Tuning a nanobody against an MmcQ/YjbR family protein

The target, a putative DNA-binding protein from the Bacteroidota/Chlorobiota group, is shown here, possibly as a single domain: MSVEEIQNICRQLPTVTEDIKWGHDLVFSVGEKMFCVVGLDQSPTTASFKVRDDEFEEISNSPGFKPAPYVARYKWVLIEDVNKMKKADWEKYLLQSYELVKNKLPLKVRK

The starting binder is this nanobody: QVQLVESGGGLVQAGDSLRVSCAGSGFTFDGYIMGWFRQAPGKEREFVASISDSGRAKYADSVRGRFTISRDNAESMMYLQMNSLKPEDTAVYYCAAVHPGVEDDTDESEYDYWGQGTQVTVSS

Computed backbone of the complex, before any changes:
Amino acid sequence: MSVEEIQNICRQLPTVTEDIKWGHDLVFSVGEKMFCVVGLDQSPTTASFKVRDDEFEEISNSPGFKPAPYVARYKWVLIEDVNKMKKADWEKYLLQSYELVKNKLPLKVRK
Amino acid sequence: QVQLVESGGGLVQAGDSLRVSCAGSGFTFDGYIMGWFRQAPGKEREFVASISDSGRAKYADSVRGRFTISRDNAESMMYLQMNSLKPEDTAVYYCAAVHPGVEDDTDESEYDYWGQGTQVTVSS
């Protein structure tokens, strides 16, 4: 997976915005809430995203994954190398993170 | 090292206006959600206002229409303009910051960084 491929997946989702935050992170958001963060200054490139409560422990303890800094309490994981996960899994997890974040927004913001 | 420093508190009369400020340092200010909380004597600390990293504001019902939160990211400053002050607005006002991954930016327990507070006293 490249950064461009992650961008293409996220841009297919409704009402997604992207921005650079903290000087060097590519951030994808819905309703002004982030659902994916790409560490552009990392080598290899890293990414973080939200997972379900029932899978957080397993995924965050899997090889190449860890609890995401600052946001682990909201069930975010960090993948240490974006190339260590297949495109199909990226599509699944990015859609899932997007939906998890969107479903916590106030109703007036979701549209 | 992260620091938040409030200023601008003081003693004012009911009906007056006052602006309090918060200076942030030691972190990427423009990437954080900023909040104002207050604590009156003998009460629990309560939410006053927050402003997202994109500038979207939220207000507690008790201050809506009277208080305005704003931020100047270039100067790493947040402000709270308080108009039509009432004696019940008397409190220590705290500046706070949280990562934008937070789920509820009105919940004080979610905030990572806090200032020391500035006293606002409104006399009748």
């Amino acid at each position: 997976m490249s950064v461009e491929e992650i961008q293409n997946i996220c841009r297919q989702l409704p009402t997604v915005t992207e921005d650079i935050k903290w000087g060097h992170d590519l951030v994808f958001s819905v309703g002004e809430k982030m659902f994916c963060v790409v560490g552009l200054d990392q080598s290899p490139t890293t990414a973080s995203f939200k997972v379900r409560d029932d899978e957080f422990e397993e995924i965050s303890n899997s090889p190449g994954f860890k609890p995401a800094p600052y946001v682990a309490r909201y069930k975010w994981v960090l993948i240490e190398d974006v190339n260590k996960m297949k495109k199909a899994d990226w599509e699944k997890y990015l859609l899932q993170s997007y939906e998890l974040v969107k479903n916590k927004l106030p109703l007036k913001v979701r549209k | 090292q992260v620091q938040l420093v409030e200023s601008g508190g003081g003693l004012v009369q009911a009906g007056d206006s006052l602006r309090v400020s918060c200076a942030g340092s030691g972190f990427t200010f423009d990437g954080y959600i900023m909040g104002w909380f207050r604590q009156a004597p003998g009460k629990e600390r309560e939410f006053v206002a927050s402003i997202s990293d994109s500038g979207r504001a939220k207000y507690a019902d008790s201050v809506r229409g009277r208080f305005t939160i704003s931020r100047d990211n270039a100067e790493s400053m947040m402000y709270l303009q308080m108009n039509s002050l009432k004696p019940e607005d008397t409190a220590v006002y705290y500046c706070a910051a949280v990562h934008p991954g937070v789920e509820d930016d009105t919940d004080e327990s979610e905030y990572d960084y806090w200032g020391q507070g500035t006293q606002v006293t409104v006399s009748s």

Numbering runs sequentially along each chain, with no antibody scheme applied. The target site combines strand residues K21, K33, M34, K50 and W76, loop residues W22, E32, Y70, V71, R73 and Y74, and K104 on a helix, so it offers both positive charge and nonpolar surface. The nanobody meets W22 with CDR1, K21 and E32 with CDR2, and the broadest stretch with CDR3.

Every structure and binding outcome here is a computer prediction, not a measurement. Each trial modifies the reference, meaning the best design so far, and is compared with it.

Problem: Weaker or stronger: the binder with H99Q, G101A and E103D?

Solution: Much weaker, by prediction. In the reference CDR3, H99 rests against target W22, M34 and Y70, G101 grazes the surface, and E103 forms salt bridges with target K50 and K104. The variant has no reliable docked structure. A shorter aspartate might struggle to reach those lysines, but the three substitutions cannot be separated.

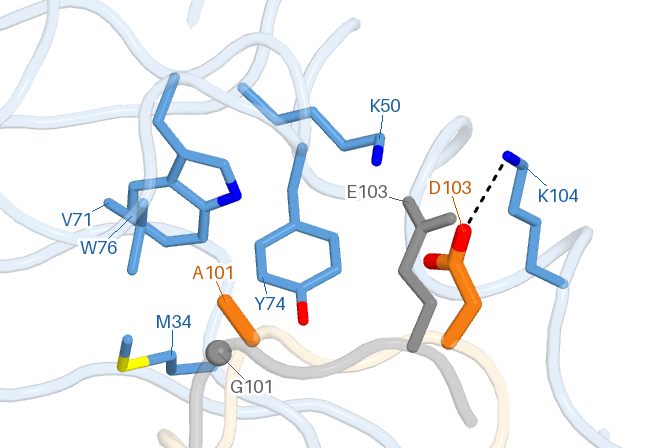
E103D and G101A, with old side chains gray, new ones orange and target residues blue, including M34, K50, Y74 and K104. Dashes in these pictures mark polar contacts in a single prediction; the text follows the consensus of the predictions, so the two can differ.

Problem: What does H99M do to recognition of the target?

Solution: Predicted recognition suffers badly. The histidine's contacts with target W22, M34 and Y70 give way to an uncertain pose. Methionine is nonpolar but flexible, and in this version of the loop it may be a poor stand-in for a flat ring.

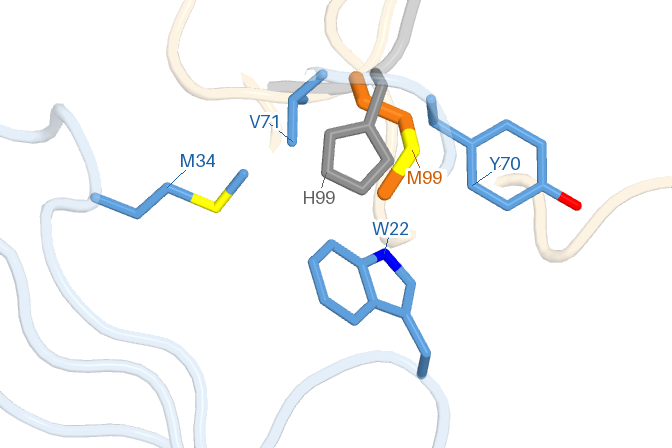
H99M beside target W22, M34, Y70 and V71.

Problem: Can I order D53S without worrying about losing binding?

Solution: No, binding is expected to drop sharply. D53 in CDR2 pairs with target K21, and with serine there the nanobody finds no convincing placement. Serine is shorter and uncharged, which suggests that the salt bridge is an important anchor.

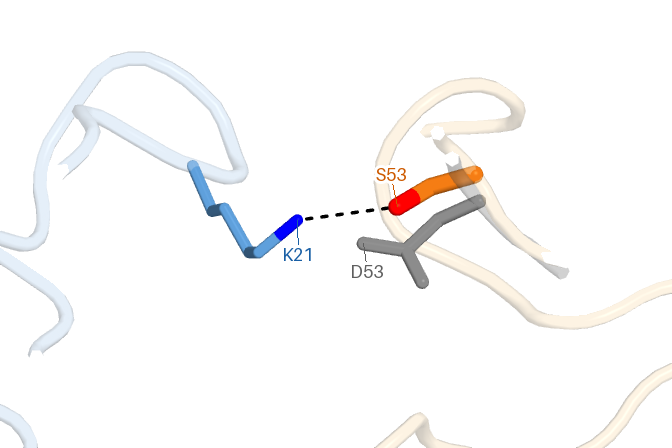
D53S beside target K21.

Problem: Relative to the reference, is the R56T variant a tighter or a looser binder?

Solution: Tighter, as modelled. R56 in CDR2 lies against target E32 without forming a salt bridge, whereas threonine makes a hydrogen bond to it. A short, well-placed hydroxyl seems to serve better than a long, mobile side chain of opposite charge. R56T joins the reference.

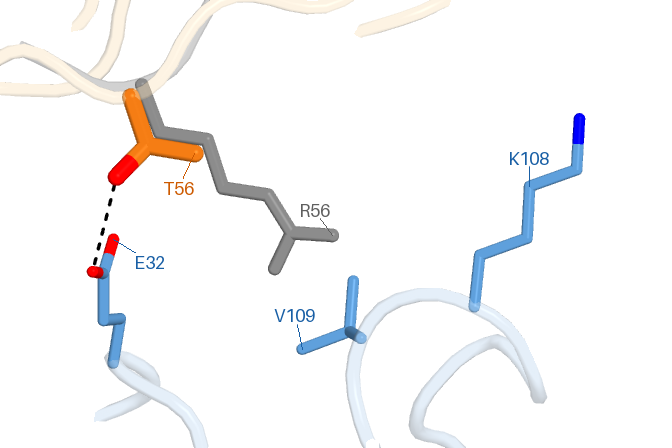
R56T with target E32, K108 and V109.

Problem: Weaker or stronger: the binder with G31F?

Solution: Predicted to be weaker. G31 in CDR1 makes a backbone hydrogen bond with target W22, while the variant's pose is too uncertain to read. Phenylalanine could suit an aromatic neighbour, but the surrounding binder residues may not accommodate it as they stand.

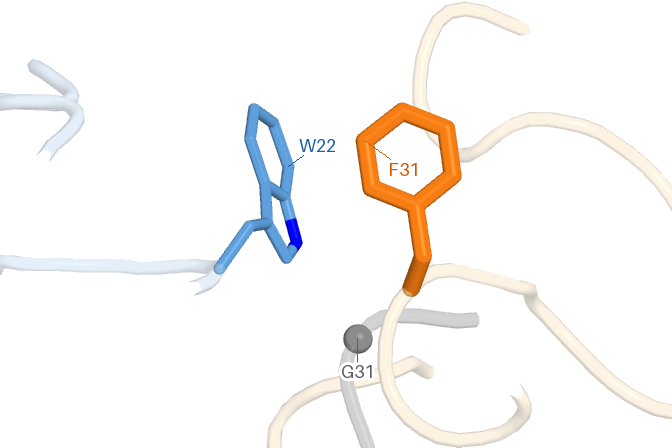
G31F beside target W22.

Problem: How does H99V affect recognition of the target?

Solution: Computed recognition suffers greatly. No dependable complex emerges to show what replaces the histidine's packing on target W22, M34 and Y70. In this setting, valine may be too short to span the same surface.

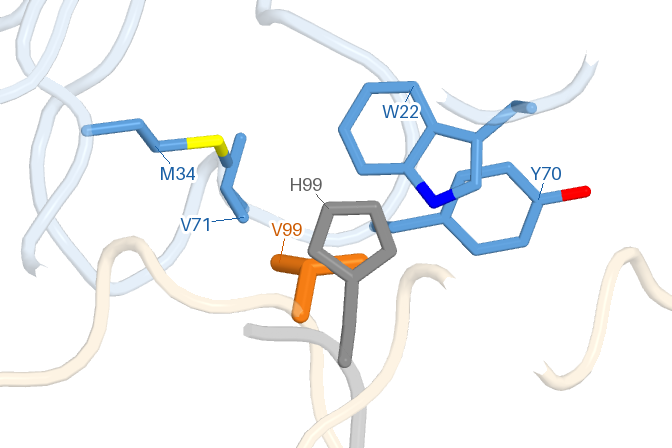
H99V with target W22, M34, Y70 and V71.

Problem: Is G101A safe to order without losing binding?

Solution: Yes, predicted binding holds about steady. Glycine only brushes target M34, V71 and Y74, while alanine settles against M34, V71 and W76. Binder H99 trades target Y70 for V71, and binder P100 gains contact with M34 and a backbone hydrogen bond to K33. The rearrangement brings no clear advantage, so G101 stays.

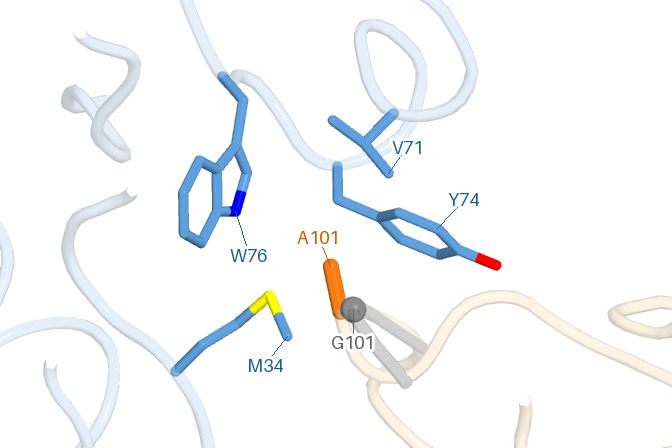
G101A among target M34, V71, Y74 and W76.

Problem: Is the I33L variant tighter or looser than the reference?

Solution: Neither; modelled affinity is about the same. Binder I33 in CDR1 hardly reaches target K33, and leucine makes no lasting contact. Binder T28 also slips off target W22, which suggests that both contacts are peripheral. The reference keeps I33.

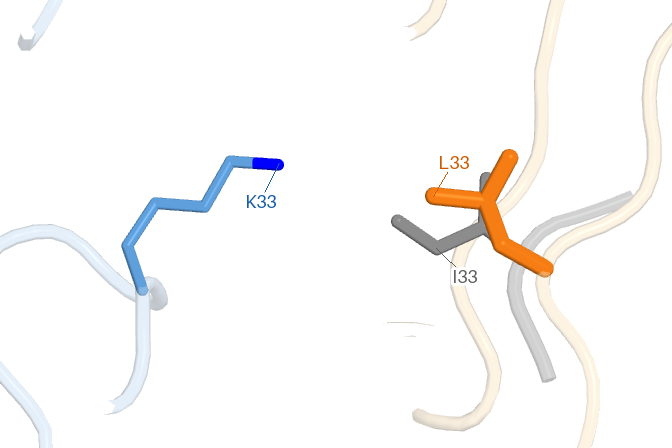
Binder I33L near target K33.

Problem: Weaker or stronger: the binder with H99D?

Solution: Far weaker, according to the prediction, and without a trustworthy pose. Aspartate would put a negative charge where histidine meets target W22, M34 and Y70. Burying it there is probably costly, although uncharged replacements also fare badly in this loop.

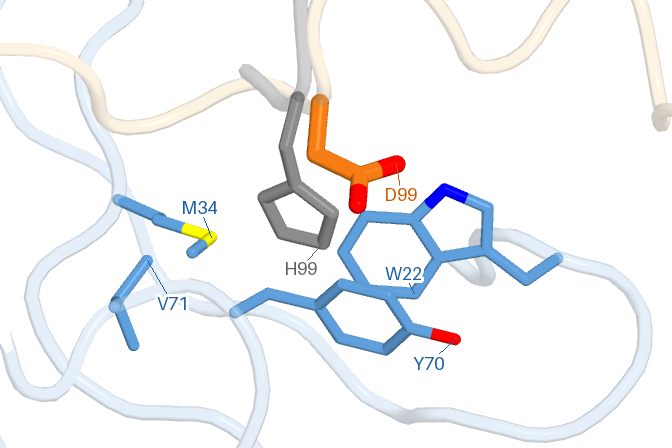
H99D laid onto the reference pose, near target W22, M34, Y70 and V71.

Problem: What effect does V98I have on recognition?

Solution: Predicted recognition falls steeply. V98 in CDR3 makes only glancing contact with target R73, yet the isoleucine variant cannot be placed with confidence. The contacts do not explain this; the extra carbon may disturb the base of the loop.

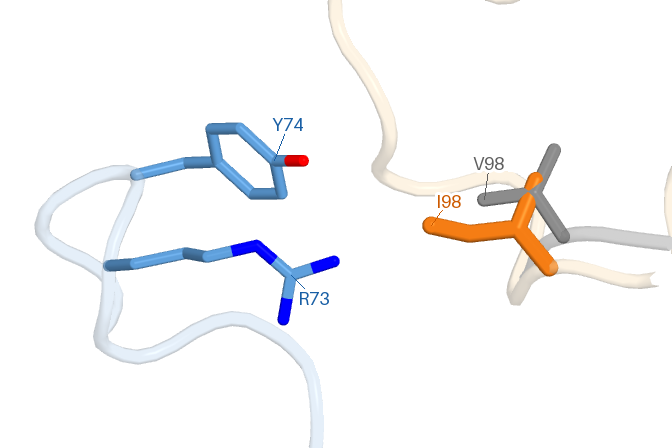
V98I near target R73 and Y74.

Problem: Can I order P100V and expect to keep binding?

Solution: Yes, binding is predicted to improve. Valine rests on target W22 just as proline does, while binder T28 and H99 lose their packing on W22 and G31 loses its hydrogen bond to it. Those losses do not account for a gain, but removing proline's ring may let CDR3 take a more favorable shape. The reference now carries R56T and P100V.

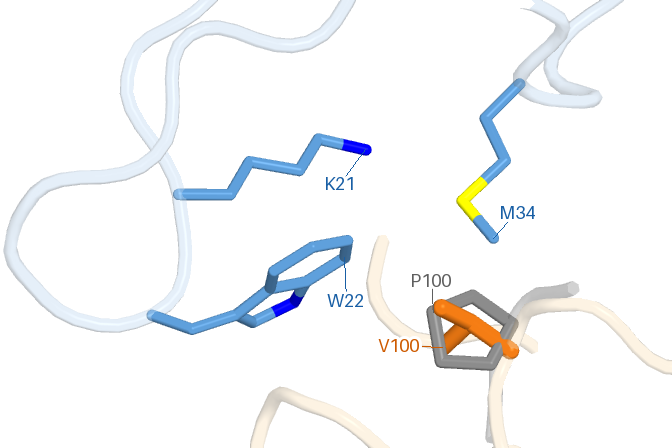
P100V with target K21, W22 and M34.

Problem: Against this reference, is the G101A variant tighter or looser?

Solution: Looser, as computed. Alanine turns a faint contact into packing on target V71 and Y74, binder V100 gains target M34, and binder H99 moves from Y70 to V71. However, binder E103 loses its contact with Y74 and its salt bridge with K104. That bridge may be worth more than the new packing, and G101 stays.

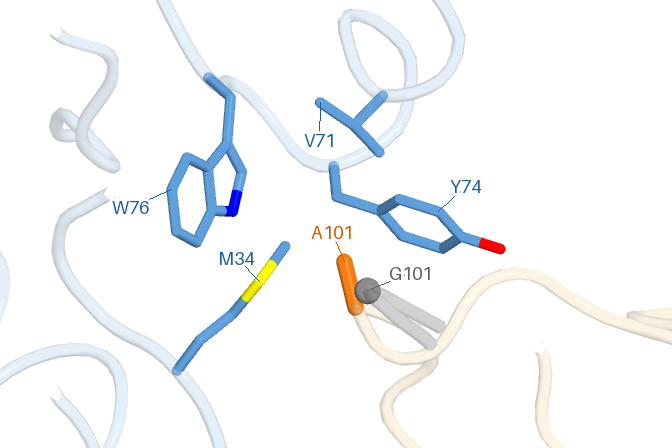
G101A beside target M34, V71, Y74 and W76.

Problem: Weaker or stronger: the current binder with H99V?

Solution: Weaker in the prediction, though less drastically than alongside P100. Histidine sits on target Y70, whereas valine sits on V71, and binder E110 stops packing against target Y74. Leaving Y70 uncovered may be part of the cost. H99 stays.

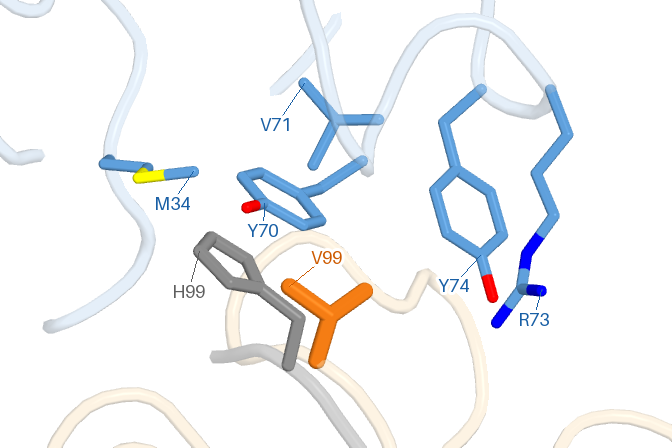
H99V with target M34, Y70, V71, R73 and Y74.

Problem: How does V100M change recognition of the target?

Solution: Modelled recognition suffers. Methionine extends valine's contact with target W22 to K21 and M34. Binder H99 regains W22, binder D30 hydrogen-bonds to the W22 backbone, and binder S52 hydrogen-bonds to target E32. The added contacts leave the loss unexplained, though pinning down a flexible side chain can be costly.

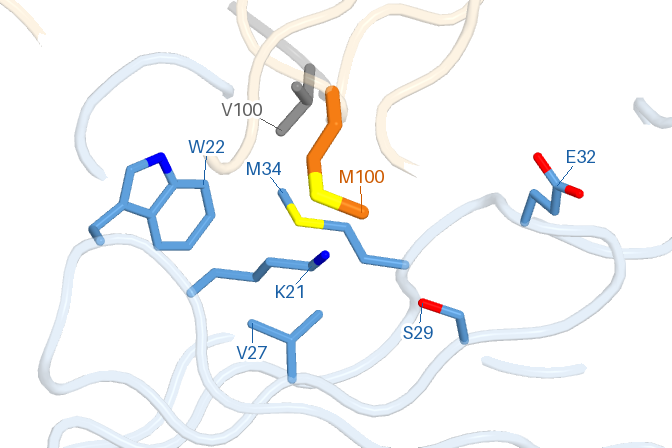
V100M among target K21, W22, E32 and M34.

Problem: Can I order T56S, G101W and E110D together without losing binding?

Solution: No, a large drop is predicted. In the reference, T56 hydrogen-bonds to and lies against target E32, G101 skims M34, V71 and Y74, and E110 in CDR3 hydrogen-bonds to R73 and Y74. The variant has no credible pose. Tryptophan could crowd the interface, or either shortened side chain could lose its grip.

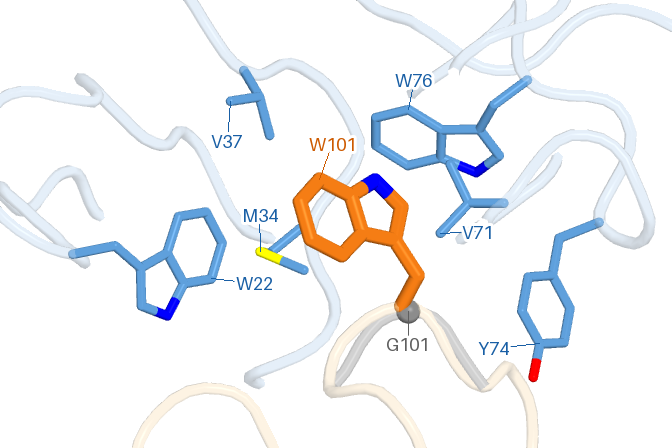
G101W amid target W22, M34, V71, Y74 and W76.

Problem: Is the variant with D30E, S54D and E110K tighter or looser?

Solution: Much looser, by prediction, with no settled placement. In the reference, D30 has a backbone hydrogen bond with target W22, S54 sits at the edge of target E32, and E110 engages R73 and Y74. S54D puts an acid near an acid and E110K a base near a base. Repulsion is plausible at either spot, but neither is tested alone.

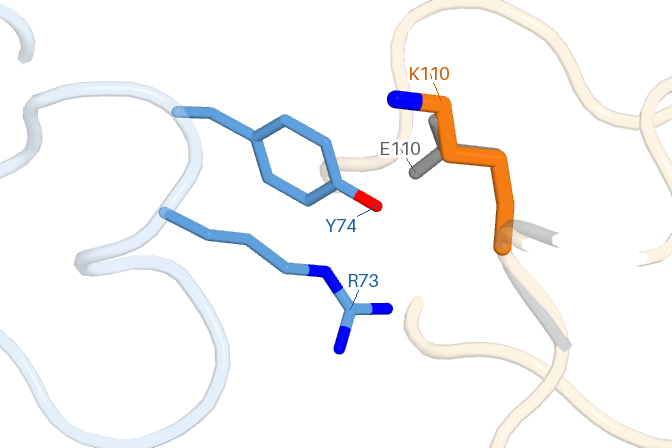
E110K laid onto the reference pose, beside target R73 and Y74.

Problem: Weaker or stronger: the binder with D30E, S54H and E103A?

Solution: Predicted to be far weaker, and its docking is unresolved. Alanine cannot make E103's salt bridges with target K50 and K104, which is one likely cost. The larger side chains at binder positions 30 and 54, beside target W22 and E32, may also contribute.

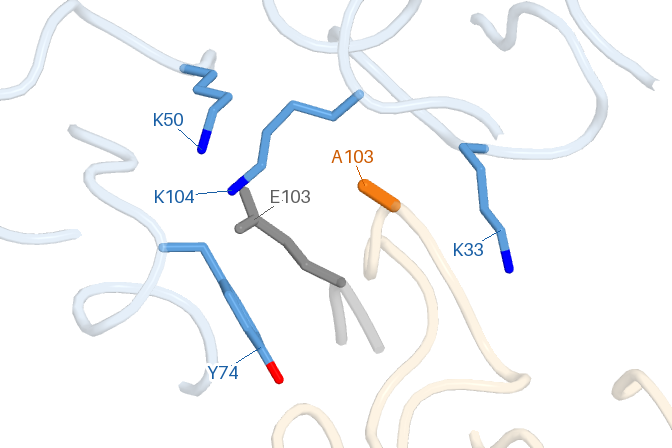
E103A near target K33, K50, Y74 and K104.

Problem: What do G31F, H99V and G101A together do to recognition?

Solution: Predicted recognition improves. Where G31 barely reaches target W22, F31 lies against W22, Y70 and V71. V99 leaves target Y70 for V71 and Y74, and A101 presses on those same residues. Binder V100 gains contact with target M34 and a backbone hydrogen bond to K33. Binder E103 and E110 stop packing on Y74, but E103 keeps its salt bridges.

None of these substitutions helps alone in the backgrounds tried, so the gain belongs to the combination. One reading is that the smaller V99 makes room for F31, which covers Y70 in place of the histidine. All three are carried forward.

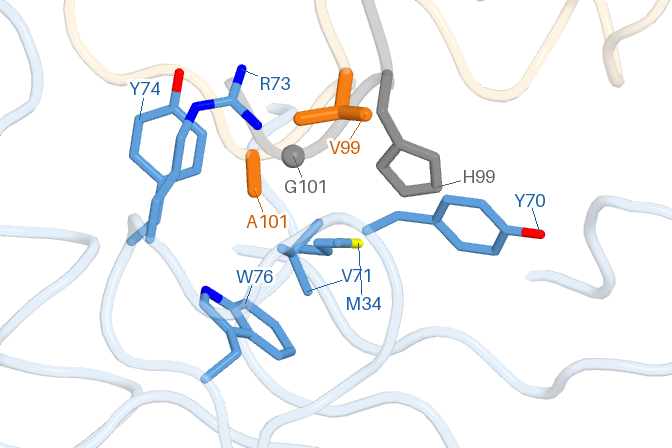
H99V and G101A with target M34, Y70, V71, R73, Y74 and W76.

The best design overall carries G31F, R56T, H99V, P100V and G101A. It has a confidently modelled interface and is predicted to bind far better than the starting nanobody.

Its sequence is: QVQLVESGGGLVQAGDSLRVSCAGSGFTFDFYIMGWFRQAPGKEREFVASISDSGTAKYADSVRGRFTISRDNAESMMYLQMNSLKPEDTAVYYCAAVVVAVEDDTDESEYDYWGQGTQVTVSS

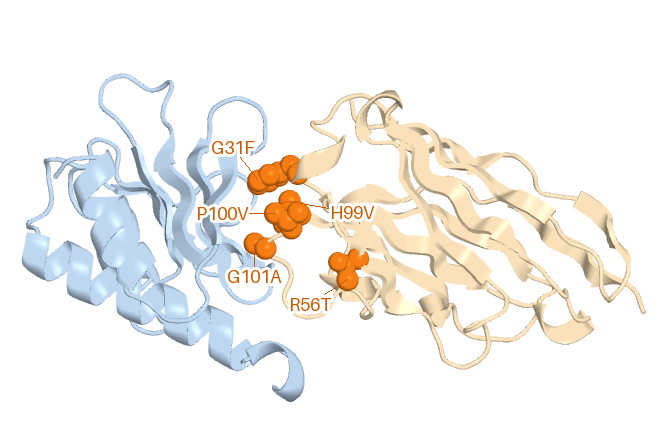
The final complex, with the target pale blue, the binder pale orange and side chains that differ from the start as orange spheres.

For this target, the predictions favor a nonpolar core ringed by acidic side chains. In the core, an aromatic residue at binder position 31 covers target W22, Y70 and V71, while compact side chains at 99 to 102 fit against M34, V71 and Y74. Backbone hydrogen bonds tie binder V100 and V102 to target K33, and binder D30 to target W22.

Around the core, binder D53 pairs with target K21, E103 with K50 and K104, and D112 with R73, while E110 hydrogen-bonds to R73 and Y74. Of these acids, only D53 is tested alone, so the case for the others rests on contacts and combined substitutions. At binder position 56, threonine's hydroxyl suits target E32.

The predictions argue against removing those acids, enlarging V98, or putting methionine at 99 or 100 or aspartate at 99. They also argue against adopting F31, V99 or A101 one at a time, since these are favored here only as a set.